Design review of an antibody Fv against an NlpC/P60 domain

The Fv covered a target surface made mostly of loops, with a proline-rich stretch and a pair of arginines toward one side and a helical glutamine and arginine toward the other. The target was an NlpC/P60 domain-containing protein from Priestia koreensis, of which the sequence shown may be a single domain.

Target sequence: MSTETLKNLGSPVPVSDMQPGDLVFFDTYKKDGHVGIYAGNGKFLECQGKTGVYIADMSKGYFQRKFNGRVRRI

Starting Fv: VH: EVQLQQSGPELVKPGASVKMSCKASGYTFTDYYMHWVKQKPGQGLEWIGYIEPEDGVTKYNEKFKGKATLTSDKSSSTAYMELSSLTSEDSAVYYCARNWVLDYWGQGTLVTVSA VL: DIVMTQSPATLSVTPGDRVSLSCRASQSVGEAVHWYRQKSHESPRLLIKYADELESGIPSRFSGSGSGSDFTLSINSVEPEDVGVYYCQNHQLGVFTFGSGTKLEIK

Predicted structure:
């Protein structure tokens, strides 16, 4: 499922209401080019179809800079 | 070229409401947040809230809940802010600014509340 | 809410001076601090995003640094056109908070 399709799933959620399990979106190579699953405490799981699941940090560093504020609750 | 064109100045009486606009051009309106920021004469910047035009999701600074209402119209690429129950404390310049980091700003709309 | 504290409130300098403007967050915000300049009678303009990323079209004399709670905007050689008010701003947790501003003046 493409990132374009994923950004239309579920309900939109303001960042202030973000909870574990919510989809979080990042502007990497393109707008909404990367998506993850929020895991709480500023961490998220990367959703990659052919690679494993990885924990990344969105409270600082690269992914904080790429986070675009879009959150979807399935 | 990205442009945010705001509606003209408003002179209004206490107790009234005012609705101002911010028309976007030069980019895909629904891809970016639109913020509103207040600046009283000679004072600093105060964030009011944002709207996500694609989904209609809003977030308000608690100070402005009940005072400001944010809407948008995708077909006209225009964001709106309505201020209600105006008092002299609402006399200010109001800016729209886009994106998660406020990278482009409108020229501002002056609201003067006078008896 | 996160409070952004800027100092000094006013800074008077001579063209060519190196200056630093301070911004302190009440709690850690990673690198999510952005800097704006507002010239008299103009809209604010983004200068630096995420503490240290210079925005396109901004002169290289501007730079930023910091992480966590302590952030600095530097101008390595002030020019007369740099007069204005400088605001830092944080958007951690989806709430957008400006500092009170530092007014930069030429003596």

All structures and binding outcomes here came from prediction, and none was measured. Binder residues are marked HC (heavy chain) or LC (light chain), unmarked residues belong to the target, and numbering is sequential along each chain.

In the starting model, the heavy chain lay across the loops around P12 to S16, K31 and N68 to R72, while the light chain gathered around Q64 and R65. Each candidate was built on the baseline, the best design up to that point.

1. For the HC E54D candidate, binding probably remained about the same. HC E54, in CDR-H2, had only grazed N8 and R70, whereas the shorter aspartate formed a salt bridge with R70. That arginine already paired with HC E52 and HC D55, so a third acid may have had little to add. The starting design remained the baseline.

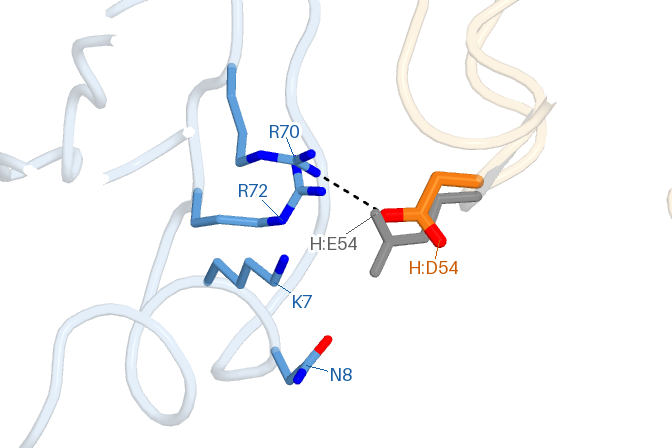
HC E54D is shown near target K7, N8, R70 and R72, with the old side chain in gray, the new one in orange and target residues in blue. Each close-up shows one of several predicted models, with close polar atoms joined by dashes; the text goes by what most predictions agree on, which may be fewer bonds.

2. With LC E31D, predicted binding deteriorated sharply. The CDR-L1 glutamate had hydrogen-bonded to the backbone of G61, bonded to Q64 through its own backbone and rested against R65. The candidate could not be placed on the target with confidence. Aspartate keeps the charge but is one carbon shorter, which suggested that reach to G61 mattered. The mutation was dropped.

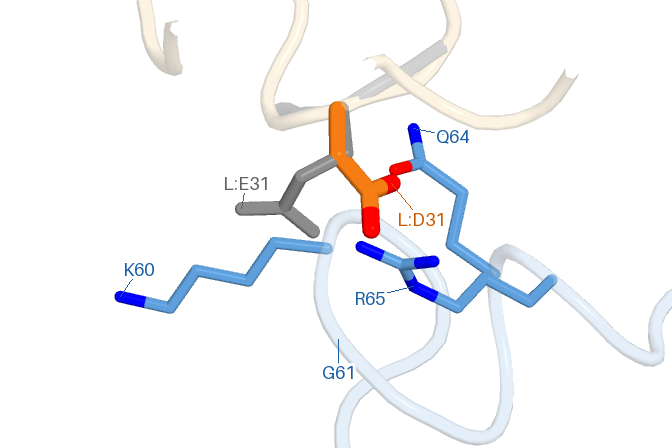
LC E31D is overlaid on the earlier design's pose, beside target K60, G61, Q64 and R65.

3. LC V29H was expected to weaken binding, and was not kept. LC V29 had hydrogen-bonded to Q64 through its backbone, and the histidine candidate had no reliable placement. Histidine offers the same backbone groups, so the effect was presumably indirect: a polar ring in place of a branched aliphatic side chain may have reshaped CDR-L1.

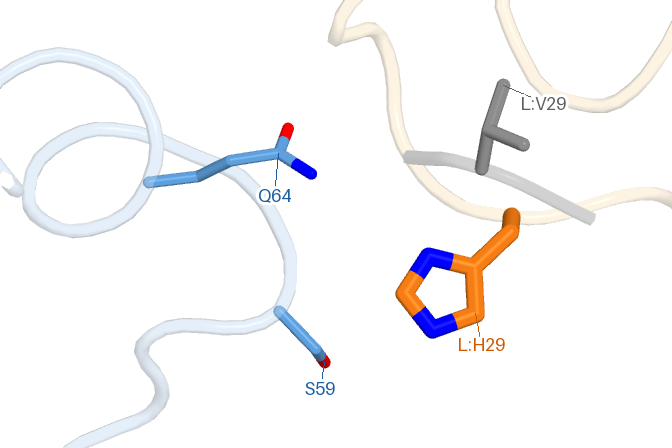
LC V29H is shown with target S59 and Q64.

4. Carrying HC E52L, the modelled complex appeared more stable than the baseline. The glutamate's salt bridge with R70 gave way to a glancing leucine contact. HC D55 also lost its bridge to R70, while HC K59 gained packing against S16. The contacts did not readily explain the improvement, although thinning a crowded cluster of acids in CDR-H2 may have helped. This candidate became the baseline.

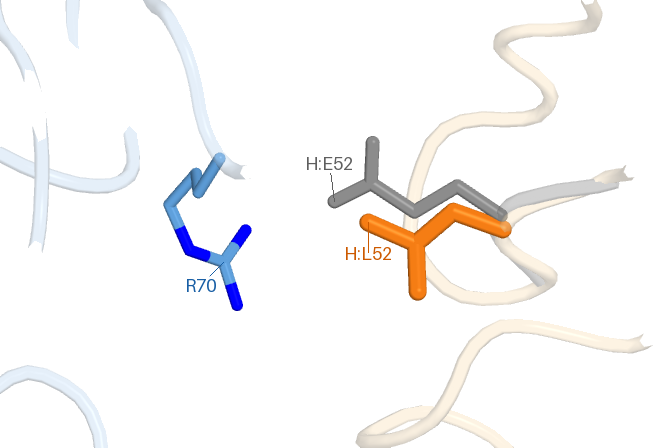
HC E52L is shown next to target R70.

5. What HC W100V produced was much weaker predicted binding. The CDR-H3 tryptophan had lain against V15, F67, N68 and G69, linking two separate stretches of the target. With valine, the position of the Fv became uncertain. A small hydrophobic side chain probably could not replace the broad face of the indole ring, and the tryptophan stayed.

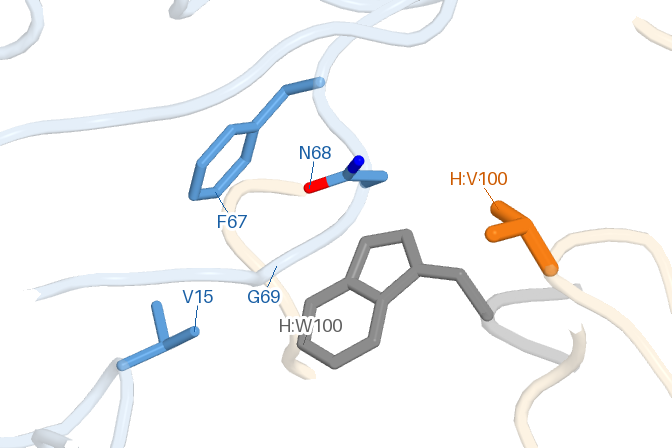
HC W100V is shown among target V15, F67, N68 and G69.

6. For the LC A32W candidate, binding probably deteriorated severely. The alanine had sat against Q64, amid the light chain's hydrogen bonds to that residue, and no dependable arrangement emerged with tryptophan. The likely cause was too much bulk where CDR-L1 approached the helix closely. The baseline was unchanged.

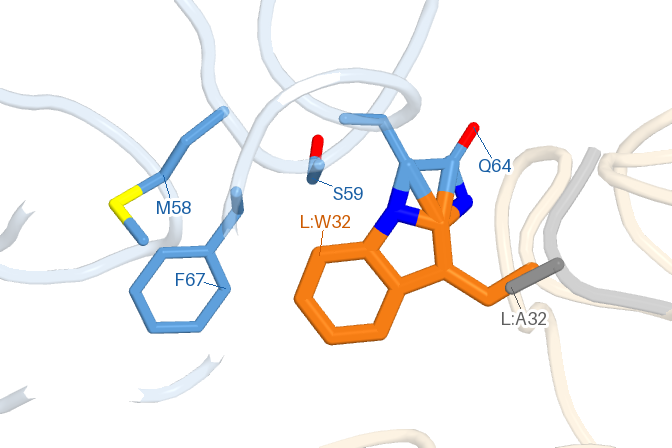
LC A32W is shown with target M58, S59, Q64 and F67.

7. HC E54D, now made alongside HC L52, improved predicted binding relative to the baseline. In this background HC E54 already formed a salt bridge with R70. The aspartate preserved it, and HC V57 gained contact with V13. With the neighboring acids no longer engaging R70, a shorter link may have seated CDR-H2 better. The mutation was carried forward, and the contrast with candidate 1 suggested that its value depended on its neighbors.

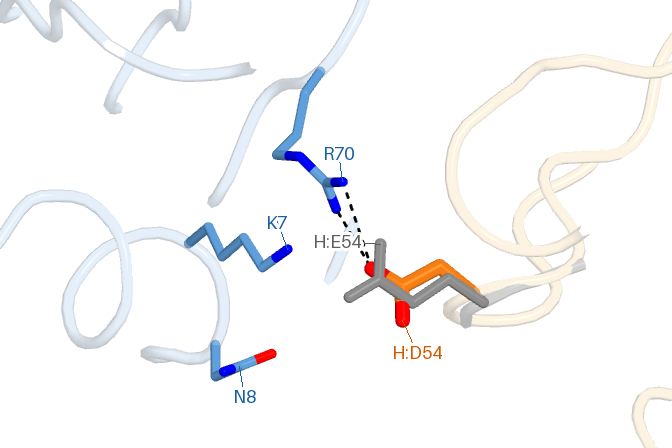
HC E54D is shown with target K7, N8 and R70.

8. HC D31S together with LC A32G/Y50W was expected to weaken binding. HC S31 retained the aspartate's packing and backbone hydrogen bond with K31, though without a negative charge beside that lysine. LC G32 brushed Q64, as the alanine had in this baseline. LC W50 still lay against Q64 and R65 but lacked the backbone hydrogen bond that the tyrosine had made to R65. That lost bond was a plausible cause, but no mutation was isolated, and none was kept.

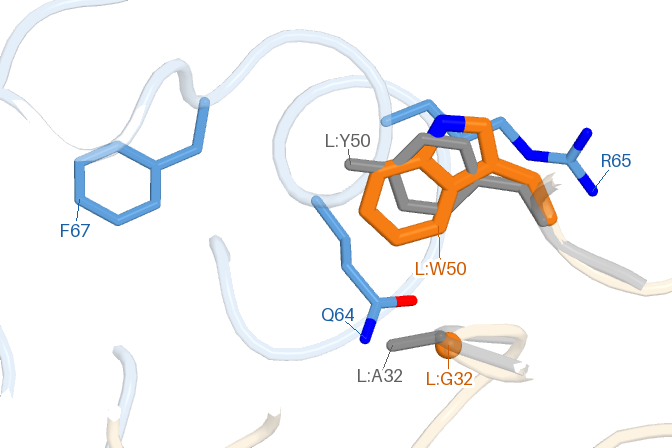
LC Y50W and LC A32G are shown with target Q64, R65 and F67.

9. Carrying LC Q92S, the modelled complex appeared about as stable as the baseline. The CDR-L3 glutamine had hydrogen-bonded to Q64, which the shorter serine scarcely reached, and HC K59 picked up contact with P14. Either the bond contributed little or the new contact offset its loss. The baseline kept its glutamine.

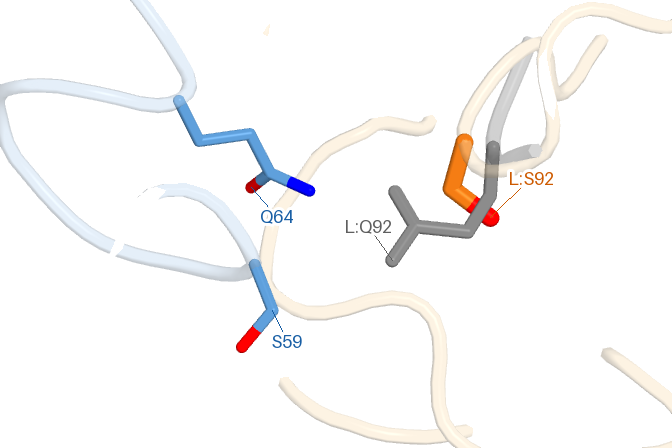
LC Q92S is shown with target S59 and Q64.

10. What HC Y33H and LC V29I/L93N produced together was tighter predicted binding. HC H33 stayed against G69 but gave up the tyrosine's hydrogen bond to its backbone. LC I29 kept the backbone bond to Q64, and LC N93, like the leucine, only skimmed V15 and S16. Elsewhere, HC Y50 gained a hydrogen bond to the backbone of V15. The heavy chain may have settled more favorably, while isoleucine preserved the aliphatic character that histidine had lacked. Credit could not be divided, and all three mutations entered the baseline.

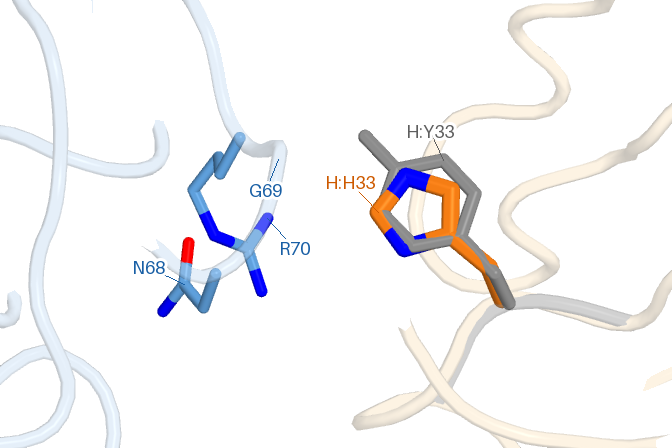
HC Y33H is shown with target N68, G69 and R70.

11. For the HC V57F candidate, binding probably deteriorated. Phenylalanine covered the same P12, V13 and P14 as valine, but HC Y50 lost its bond to V15 and HC K59 lost its packing against S16. The ring suited this nonpolar stretch chemically, yet its size may have held the neighboring residues away from the target. Valine was retained.

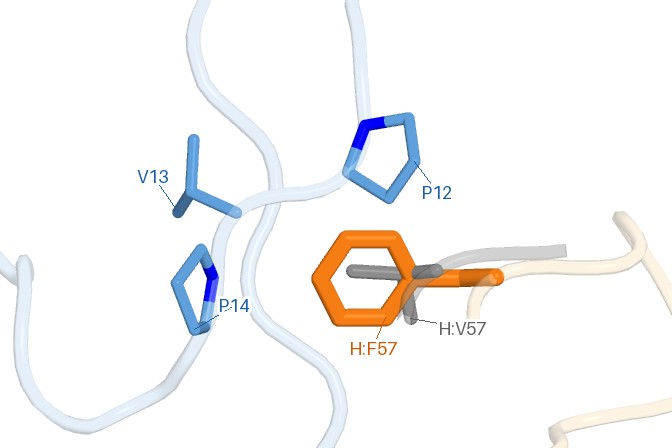
HC V57F is shown against target P12, V13 and P14.

12. With HC Y32L/V57G and LC I29V, predicted binding fell far below the baseline. HC Y32 had rested against K31, HC V57 had covered P12 to P14, and LC I29 had bonded to Q64 through its backbone. The candidate's placement was too uncertain to read new contacts. Because LC V29 had served in earlier baselines, suspicion fell more on the lost aromatic ring and the glycine's lack of a side chain, though the effects were not separated. The set was discarded.

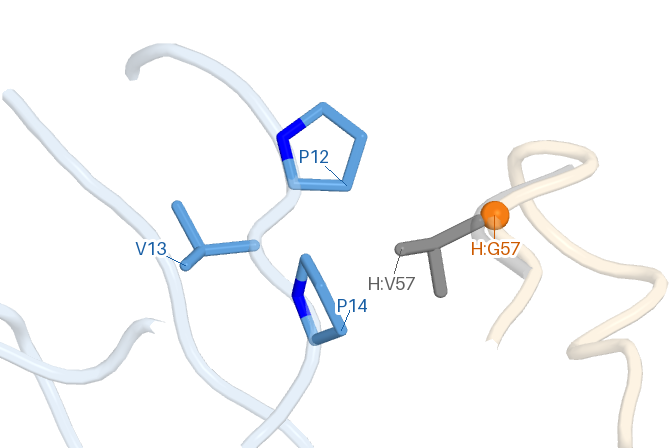
HC V57G is overlaid on the earlier design's pose, beside target P12, V13 and P14.

13. HC Y50F/D54T together with LC G30A was expected to weaken binding greatly. The mutations removed the hydroxyl of HC Y50, the likely partner of the V15 backbone, and the charge that paired HC D54 with R70. They also added a methyl group at LC G30, which had made faint contact with S59, K60 and Q64. No trustworthy model of the complex resulted, and any of the three could have been responsible. None was adopted.

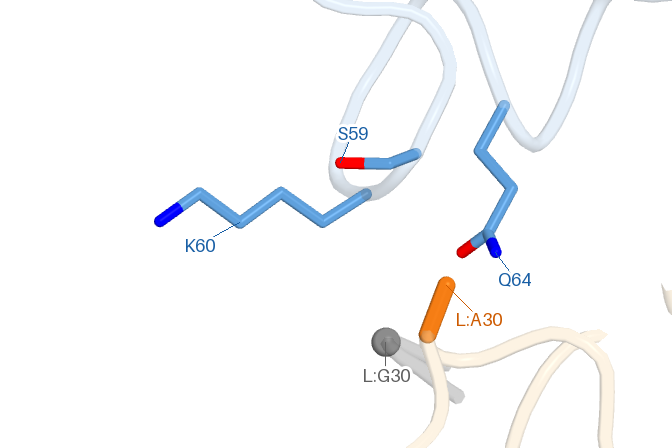
LC G30A is overlaid on the earlier design's pose, beside target S59, K60 and Q64.

14. Carrying LC G94L, the modelled complex appeared far less stable than the baseline. The glycine had made only marginal contact with V15, yet leucine left the Fv without a confident placement. There may have been no room for a side chain, or CDR-L3 may have needed a backbone conformation that favors glycine. The glycine stayed.

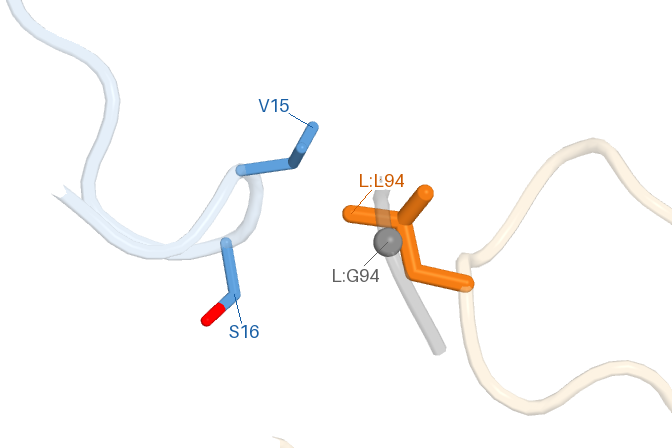
LC G94L is shown with target V15 and S16.

15. What HC Y32G and LC Y50K/E53L produced was much weaker predicted binding. HC Y32 had contacted K31, LC Y50 had lain against Q64 and R65 with a backbone bond to the latter, and LC E53 had formed a salt bridge with R65. New contacts could not be assigned reliably. Removing an acid and adding a lysine beside that arginine was probably unfavorable, but the loss of two aromatic rings could also have contributed. The baseline stood.

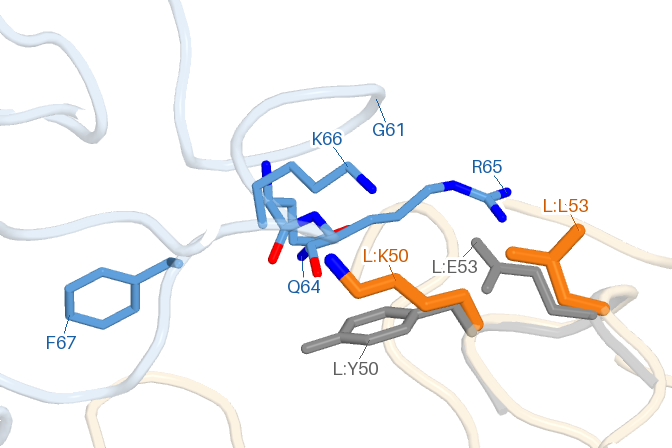
LC Y50K/E53L is overlaid on the earlier design's pose, beside target G61, Q64, R65, K66 and F67.

The best design overall was candidate 10, carrying HC Y33H/E52L/E54D and LC V29I/L93N. It was predicted to bind far better than the starting Fv, and its interface was modelled with confidence.

Final Fv: VH: EVQLQQSGPELVKPGASVKMSCKASGYTFTDYHMHWVKQKPGQGLEWIGYILPDDGVTKYNEKFKGKATLTSDKSSSTAYMELSSLTSEDSAVYYCARNWVLDYWGQGTLVTVSA VL: DIVMTQSPATLSVTPGDRVSLSCRASQSIGEAVHWYRQKSHESPRLLIKYADELESGIPSRFSGSGSGSDFTLSINSVEPEDVGVYYCQNHQNGVFTFGSGTKLEIK

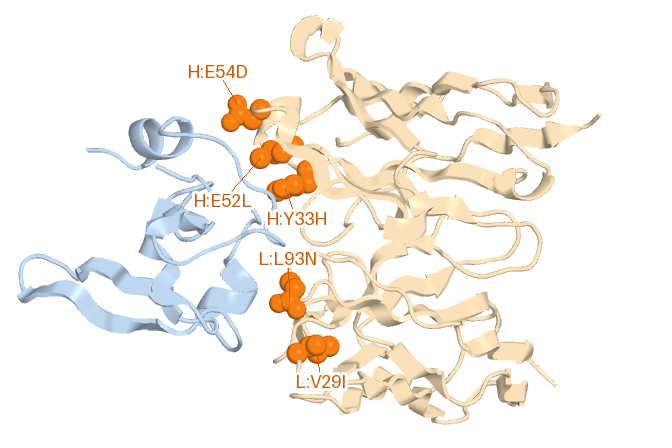
The whole final complex is shown with the target in pale blue, the binder in pale orange and the side chains that differ from the start as orange spheres.

On the heavy chain, the predictions favored a large aromatic at HC 100 to span V15 and F67 to G69, and a compact hydrophobic residue at HC 57 against P12 to P14. They preferred leucine to glutamate at HC 52, leaving one acid for each arginine: HC D54 for R70 and HC D55 for R72. The best model also set HC Y50 at the V15 backbone, HC K59 at S16, HC H33 at G69 and HC D31 and Y32 at K31, though these were not tested individually.

On the light chain, the predictions favored a branched aliphatic residue at LC 29, the full reach of glutamate at LC 31, a small alanine at LC 32 and glycine at LC 94, while LC 92 tolerated serine. R65 was met by LC Y50 and the acids LC D52 and E53, an arrangement supported only by the model and by combined mutations. The clearest changes to avoid were shortening HC W100 or LC E31, placing histidine at LC 29, and adding bulk at HC 57, LC 32 or LC 94.